# Fitting a nanobody to an archaeal BsuPI domain protein

This site asks a binder to cover exposed hydrophobic side chains while accommodating the charged and polar groups around them. Burying the former is usually favorable, but stripping water from the latter is costly unless they find a partner. The target was an archaeal intracellular proteinase inhibitor BsuPI domain-containing protein, possibly a single domain of it, and the binder was a nanobody.

Target sequence: MQDEDMEKILKLEIKSLKMGDFTLNLEIQVSNMGDIDLRLKLIDNTLATLKMMNFHGEHMFEHPIKVGSSEIYIRAGKSYVLNCKVKLPPLGSGIYYIYLASSFLLDIFPKFVYLESTLKKVIL

Starting nanobody: EVQLVESGGGLVQAGGSLRLSCVASGITLAGNILAWYRQPPGNERDWVATISATGTYYADSVKGRFTVSRDNAKNTLYLQMNSLEPEDTATYYCWDDRHRIWGQGTLVTVSS

Predicted complex (target, then binder):
Amino acid sequence: MQDEDMEKILKLEIKSLKMGDFTLNLEIQVSNMGDIDLRLKLIDNTLATLKMMNFHGEHMFEHPIKVGSSEIYIRAGKSYVLNCKVKLPPLGSGIYYIYLASSFLLDIFPKFVYLESTLKKVIL
Amino acid sequence: EVQLVESGGGLVQAGGSLRLSCVASGITLAGNILAWYRQPPGNERDWVATISATGTYYADSVKGRFTVSRDNAKNTLYLQMNSLEPEDTATYYCWDDRHRIWGQGTLVTVSS
């Protein structure tokens, strides 16, 4: 089974996003759209890394979002949801884009899987 | 220019040892999630080992025989392979997860 096949059944999303006083409030979702239960081993207890780009596509900031476990279990057709806050560094006013990137080790083949969320626009 | 270059592959007898190196240029490896993969002849690329900021992780088939490590001063990832078996014959690739880049590979052949 190829990584592309696993990426079609796992989905990483920013489900909601709210900007506060230089704080991003995120609802992160990892969905198992397949028909088998999945155990995802988290590298460094990291569910996802938030990445932020300016409108030129230059990466300005990244922040690993950690959980209290070395793995998560997602039943077929279900999702794992985490709400978190990320404090932003001093950034200038302007248009930015954020996304999530995750790498997991799976019990099943293939064992190392990479996912990205779609981009979300943030105006500061 | 950004690249990863593997070396240290070759022909070795079963039971022998090899140490593979992966040297990065144009990027810094320190703190990154780094991995070794291998592609046996006629087969798909398989995960072998991963090193992160806090730990190391191994495929079941290599646990106890292979050790992944890195030397940040030399910007180099290593794979120490002991007790080699013919089934370990493959082209070995390094991978930098942060930058999403592969090396070009180094061939390891284990003869019985």

All structures and binding effects here were predicted by computer, not measured. Numbering is sequential along each chain and follows no antibody scheme.

In the starting model, the nanobody's I33, Y37, W47 and Y57 covered a patch formed by the target's I43, L105 and F112. CDR2 hydrogen-bonded to target D44, while CDR3 reached target E62, S103, F112 and Y114. A script chose the mutations, all in the nanobody.

## 1. T50I

T50I produced a large predicted gain. The CDR2 threonine had only grazed target I43 and F112, whereas isoleucine settled against L105 and F112. Replacing a hydroxyl with a larger hydrocarbon group probably filled this greasy patch better. The mutant became the best design so far.

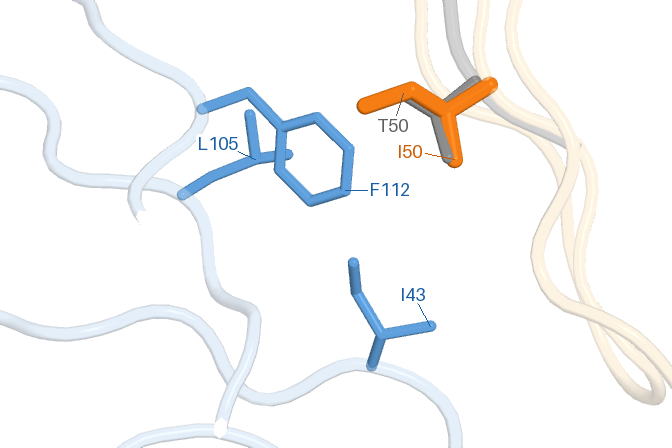
T50I, with the old side chain in gray, the new one in orange, and target I43, L105 and F112 in blue. These views use one predicted model apiece and draw its polar contacts as dashes; the text counts only contacts that most of the models share.

## 2. A53E

With A53E, predicted binding was essentially unchanged. Both residues hydrogen-bonded to target D44 through the backbone, which may explain why the side chain mattered little. Glutamate brought a negative charge near D44 without an evident net penalty, but it was not kept.

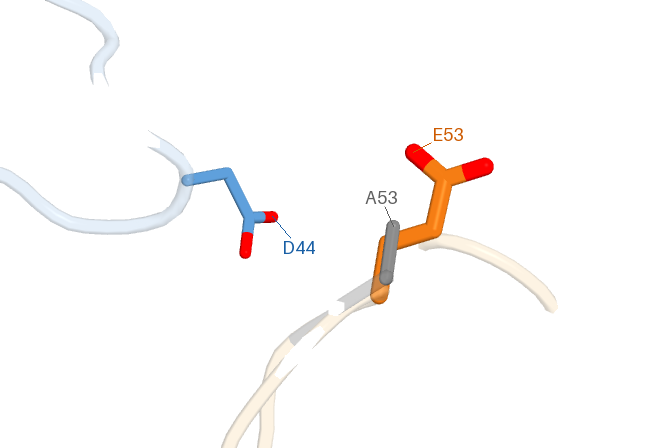
A53E beside target D44.

## 3. S52T and T54W

Together, S52T and T54W caused a large predicted loss. Both original residues had hydrogen-bonded to target D44, and the mutant could not be placed reliably on the target. An added methyl and a bulky indole may have crowded the loop, though neither was tested alone.

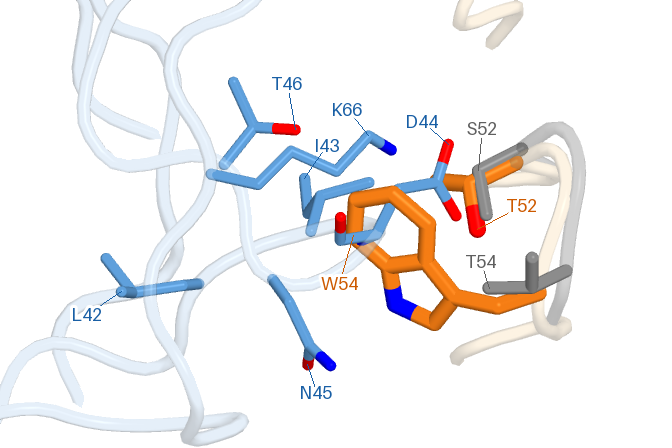
T54W and S52T overlaid on the earlier pose, near target I43, D44, N45 and K66.

## 4. S52G

S52G made no appreciable difference to the prediction. Glycine gave up the serine's hydrogen bond to target D44 and only brushed I43 and D44. Nanobody T54 also lost its packing against D44, while W47 gained contact with target P110, so the changes may have offset each other. Serine stayed.

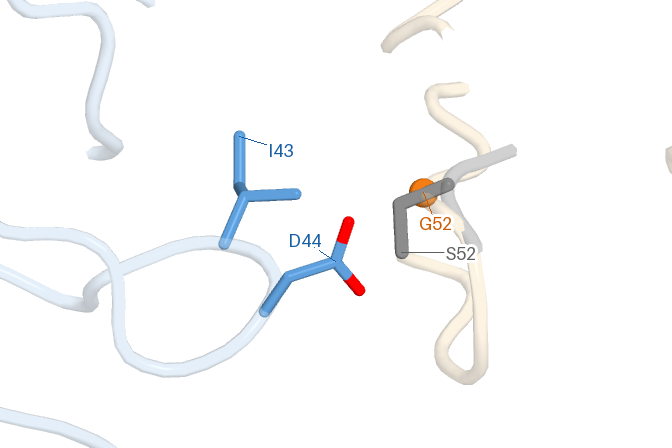
S52G with target I43 and D44.

## 5. S52L, D97E and R98L

A large predicted loss followed S52L, D97E and R98L. The original residues had supplied hydrogen bonds to target D44 and S103 and a salt bridge to E62, respectively. Leucine side chains cannot make such bonds, and glutamate reaches farther than aspartate. Any of these could have mattered, but there was no dependable complex to inspect.

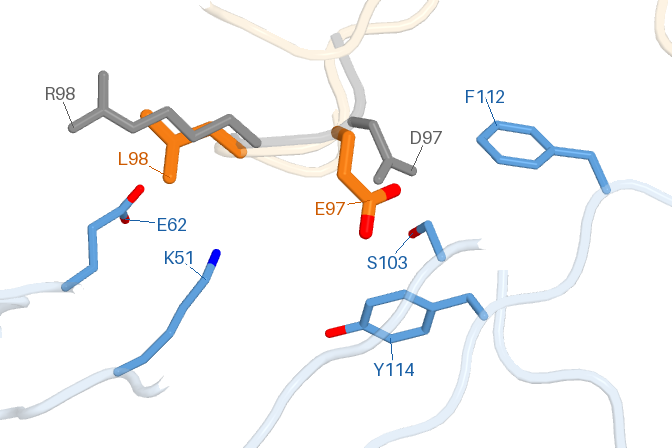
D97E and R98L overlaid on the earlier pose, near target E62, S103 and F112.

## 6. D97W

On its own, D97W led to a large predicted loss. Aspartate had hydrogen-bonded to target S103 while resting against F112; with tryptophan, the binding mode became uncertain. Despite its aromatic neighbor, this CDR3 position appeared to suit a compact polar group.

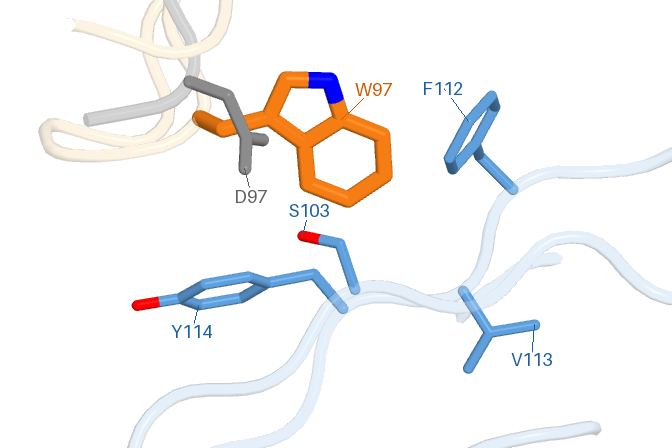
D97W among target S103, F112, V113 and Y114.

## 7. S52K, D97H and R98E

Combining S52K, D97H and R98E gave a large predicted loss. No convincing complex emerged. Reversing the charge at 98 plausibly turned attraction to target E62 into repulsion, but the other mutations also replaced the partners of target D44 and S103, so the cause remained unresolved.

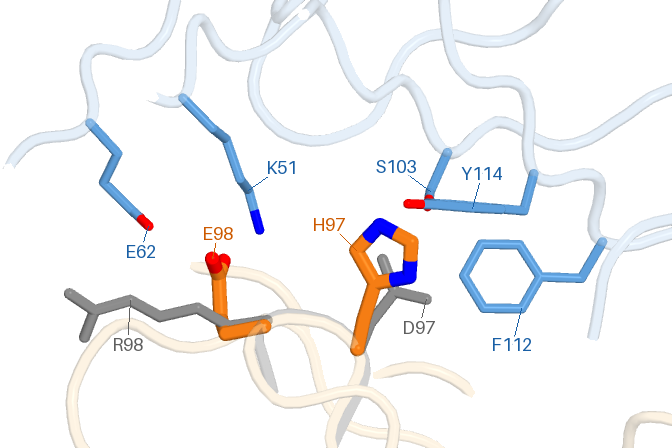
D97H and R98E overlaid on the earlier pose, near target K51, E62 and S103.

## 8. I50T, T54S and R98K

The mutant carrying I50T, T54S and R98K showed a large predicted loss. Its placement was unreliable, although serine and lysine could in principle still bond to target D44 and E62. Giving up the isoleucine against target L105 and F112 likely contributed, since that undid the first mutation.

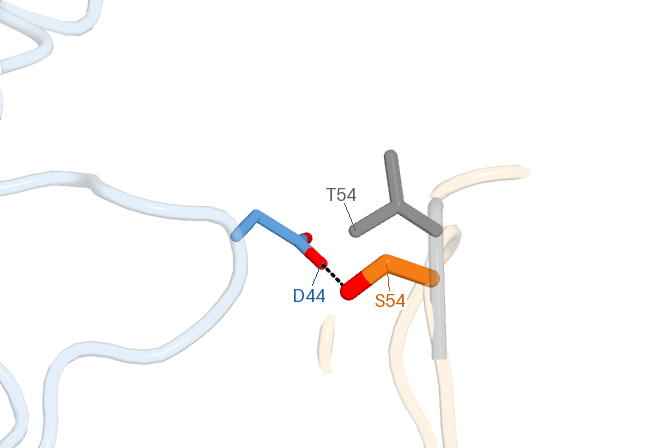
T54S next to target D44.

## 9. I50T and A53Q

Pairing I50T with A53Q also brought a large predicted loss, leaving no trustworthy geometry. Position 53 had bonded to target D44 through its backbone and had tolerated glutamate, so reduced hydrophobic contact at 50 was the likelier explanation.

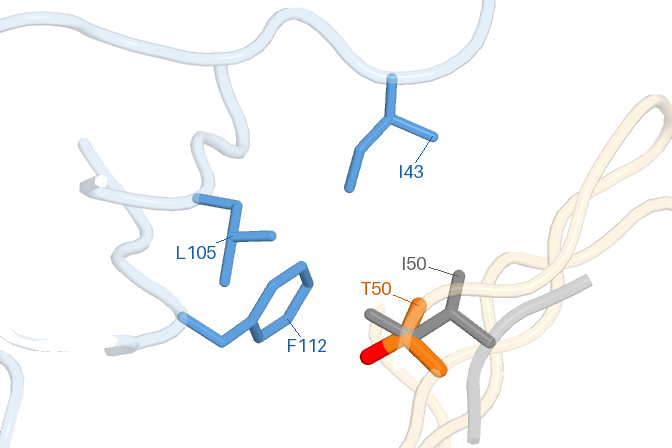
I50T with target I43, L105 and F112.

## 10. A53E, T54N and H99N

A53E, T54N and H99N delivered a predicted gain. Positions 53 and 54 kept their backbone hydrogen bonds to target D44, although asparagine lacked the threonine's side-chain bond. Neither histidine nor asparagine at 99 touched the target consistently. The contacts did not explain the improvement, and all three mutations were carried forward in the new best design so far.

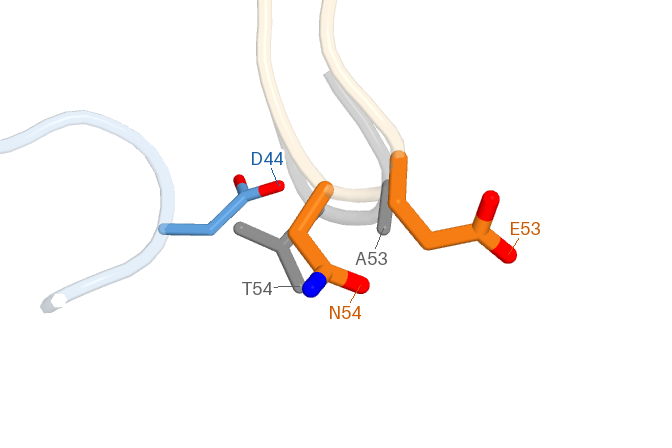
T54N and A53E around target D44.

## 11. I50G and E53K

For I50G with E53K, the result was a large predicted loss. The complex was poorly defined, and glycine left no side chain to cover target L105 and F112. Lysine might have been expected to suit the acidic target D44, but its own effect could not be separated out.

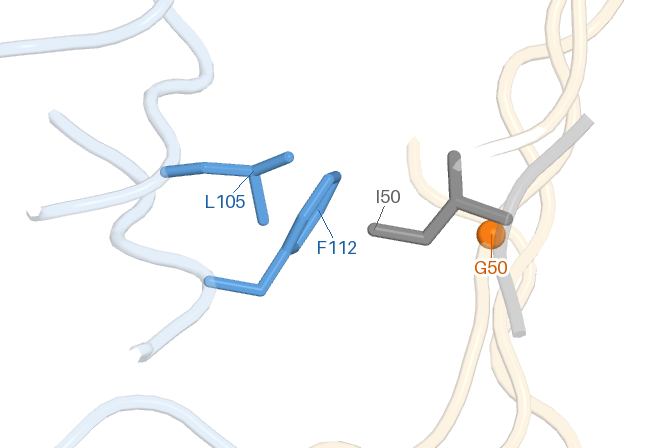
I50G facing target L105 and F112.

## 12. I33L and S52R

I33L and S52R incurred a large predicted loss. I33 in CDR1 had leaned on target I43, and S52 had bonded to D44; their replacements could not be positioned with confidence. Arginine may have been too long for the space, or leucine's different branching may have spoiled the fit.

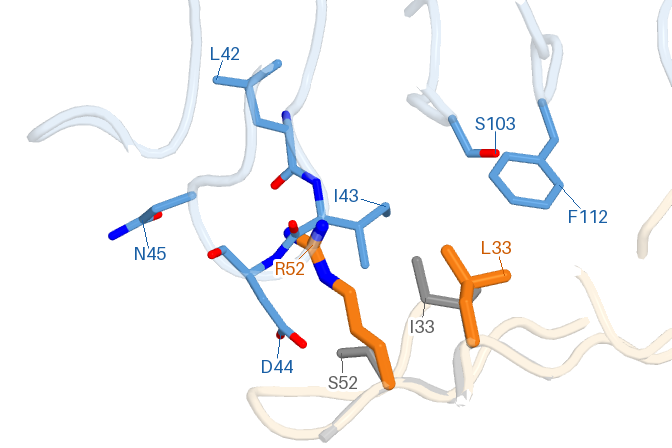
S52R and I33L overlaid on the earlier pose, near target I43, D44 and F112.

## 13. I50D, D97T and R100F

Introducing I50D, D97T and R100F resulted in a large predicted loss. No reliable arrangement was found. Aspartate at 50 would put a charge against target L105 and F112, probably at a high desolvation cost. The CDR3 mutations could also have disturbed contacts with target S103 and Y114.

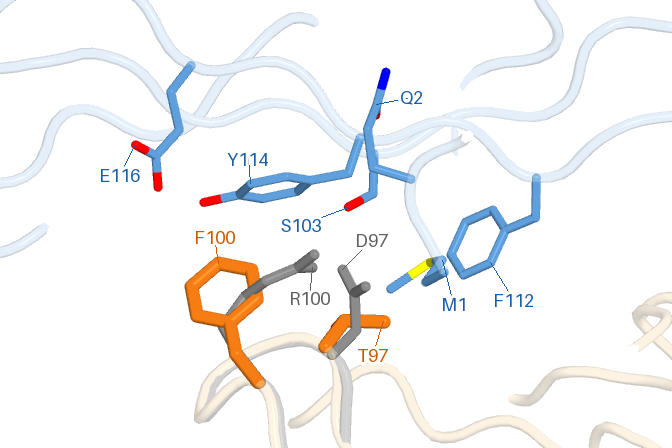
R100F and D97T overlaid on the earlier pose, near target S103, F112 and Y114.

## 14. S52G and N54T

S52G plus N54T yielded a predicted gain. Glycine surrendered the serine's hydrogen bond to target D44, while the restored threonine made its own. Nanobody Y57 gained a hydrogen bond to the backbone of target L42, and W47 traded target K111 for P110. Meanwhile, I50 lost contact with target L105, and E53 came near the like-charged D44.

Glycine may have let the loop settle differently, but S52G had been neutral earlier, so neither mutation could take sole credit. This became the best design so far.

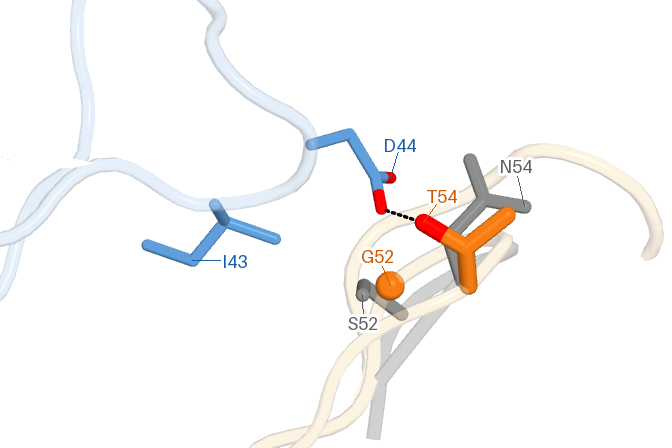
N54T and S52G beside target I43 and D44.

## 15. G52S and R100E

G52S and R100E came out as a large predicted loss, with no clear binding mode. Serine had been acceptable at 52 before, which cast suspicion on R100E. Arginine had lain against target Y114, and a shorter, negative side chain might cover that ring poorly.

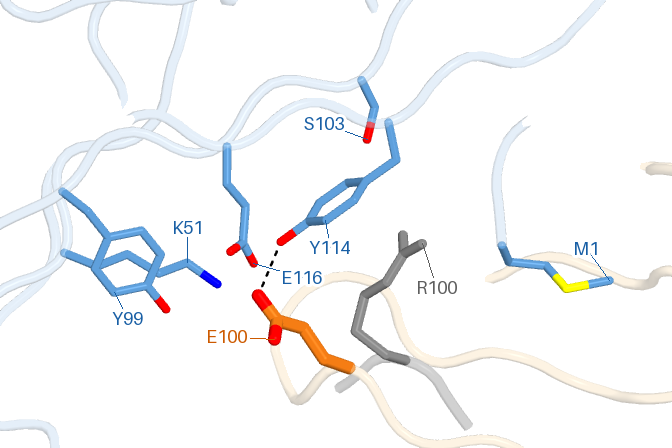
R100E near target K51, Y114 and E116.

## 16. T54N and Y57D

After T54N and Y57D, the predicted loss was large and the docking uncertain. Tyrosine had spanned target K41, I43 and L105 and bonded to the L42 backbone, a role that a small, charged aspartate could hardly fill. Because N54 had appeared in an earlier improvement, Y57D was the more probable cause.

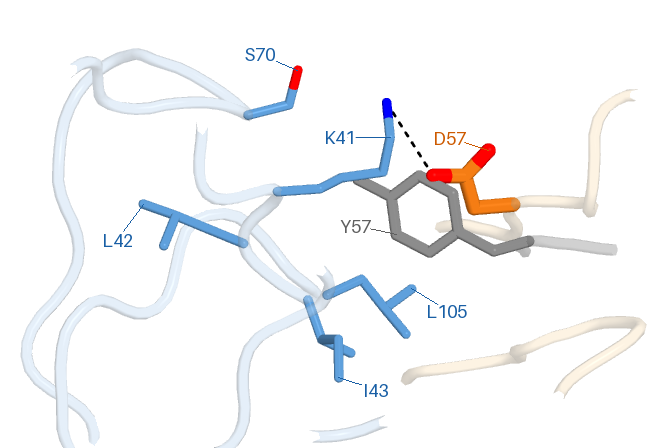
Y57D with target K41, L42, I43 and L105.

## 17. I33R and G52Y

I33R with G52Y registered a large predicted loss. The modelled complex was too uncertain to read. Arginine would bring charge to the hydrophobic contact with target I43, and tyrosine could crowd the loop near I43 and D44. Either might have been responsible.

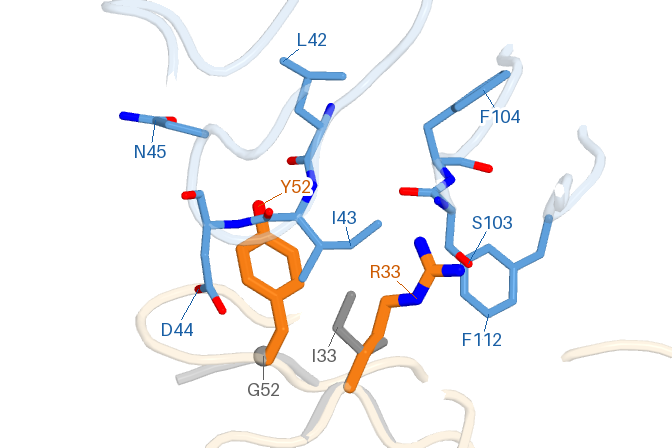
I33R and G52Y overlaid on the earlier pose, near target I43, D44 and F112.

## What this target wants from a binder

The best design overall was mutant 14, which differed from the start by T50I, S52G, A53E and H99N. It showed a large predicted gain over the starting nanobody and a confidently modelled interface.

Final nanobody: EVQLVESGGGLVQAGGSLRLSCVASGITLAGNILAWYRQPPGNERDWVAIIGETGTYYADSVKGRFTVSRDNAKNTLYLQMNSLEPEDTATYYCWDDRNRIWGQGTLVTVSS

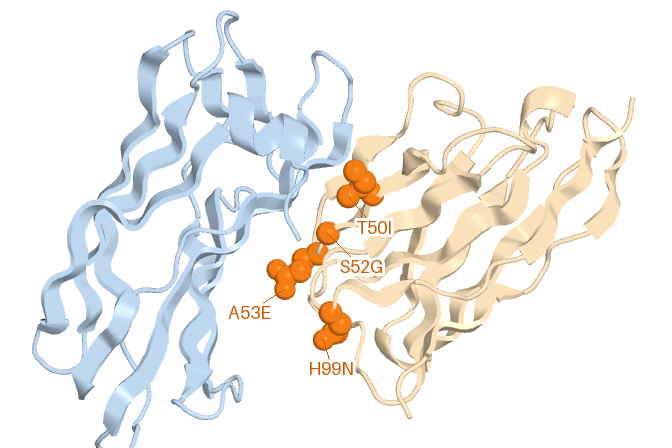
The final complex, with the target in pale blue, the nanobody in pale orange, and side chains that differ from the start as orange spheres.

The predictions favored hydrophobic cover over target I43, L105 and F112, supplied by the nanobody's I33, W47, I50 and Y57. Isoleucine at 50 had the clearest support, since it helped as a single mutation. Beside target D44, they favored glycine or serine at 52 and backbone hydrogen bonds from 53 and 54, with alanine or glutamate at 53 and threonine or asparagine at 54. In CDR3, the preferred set was a compact D97 for target S103, a positive R98 for E62, and a long R100 against Y114.

The predictions argued against tryptophan at 97 and small or polar residues at 50. Anything larger than serine at 52, charge at 33 or 57, and acidic residues at 98 or 100 also looked best avoided, though those warnings came only from mutants with several changes at once.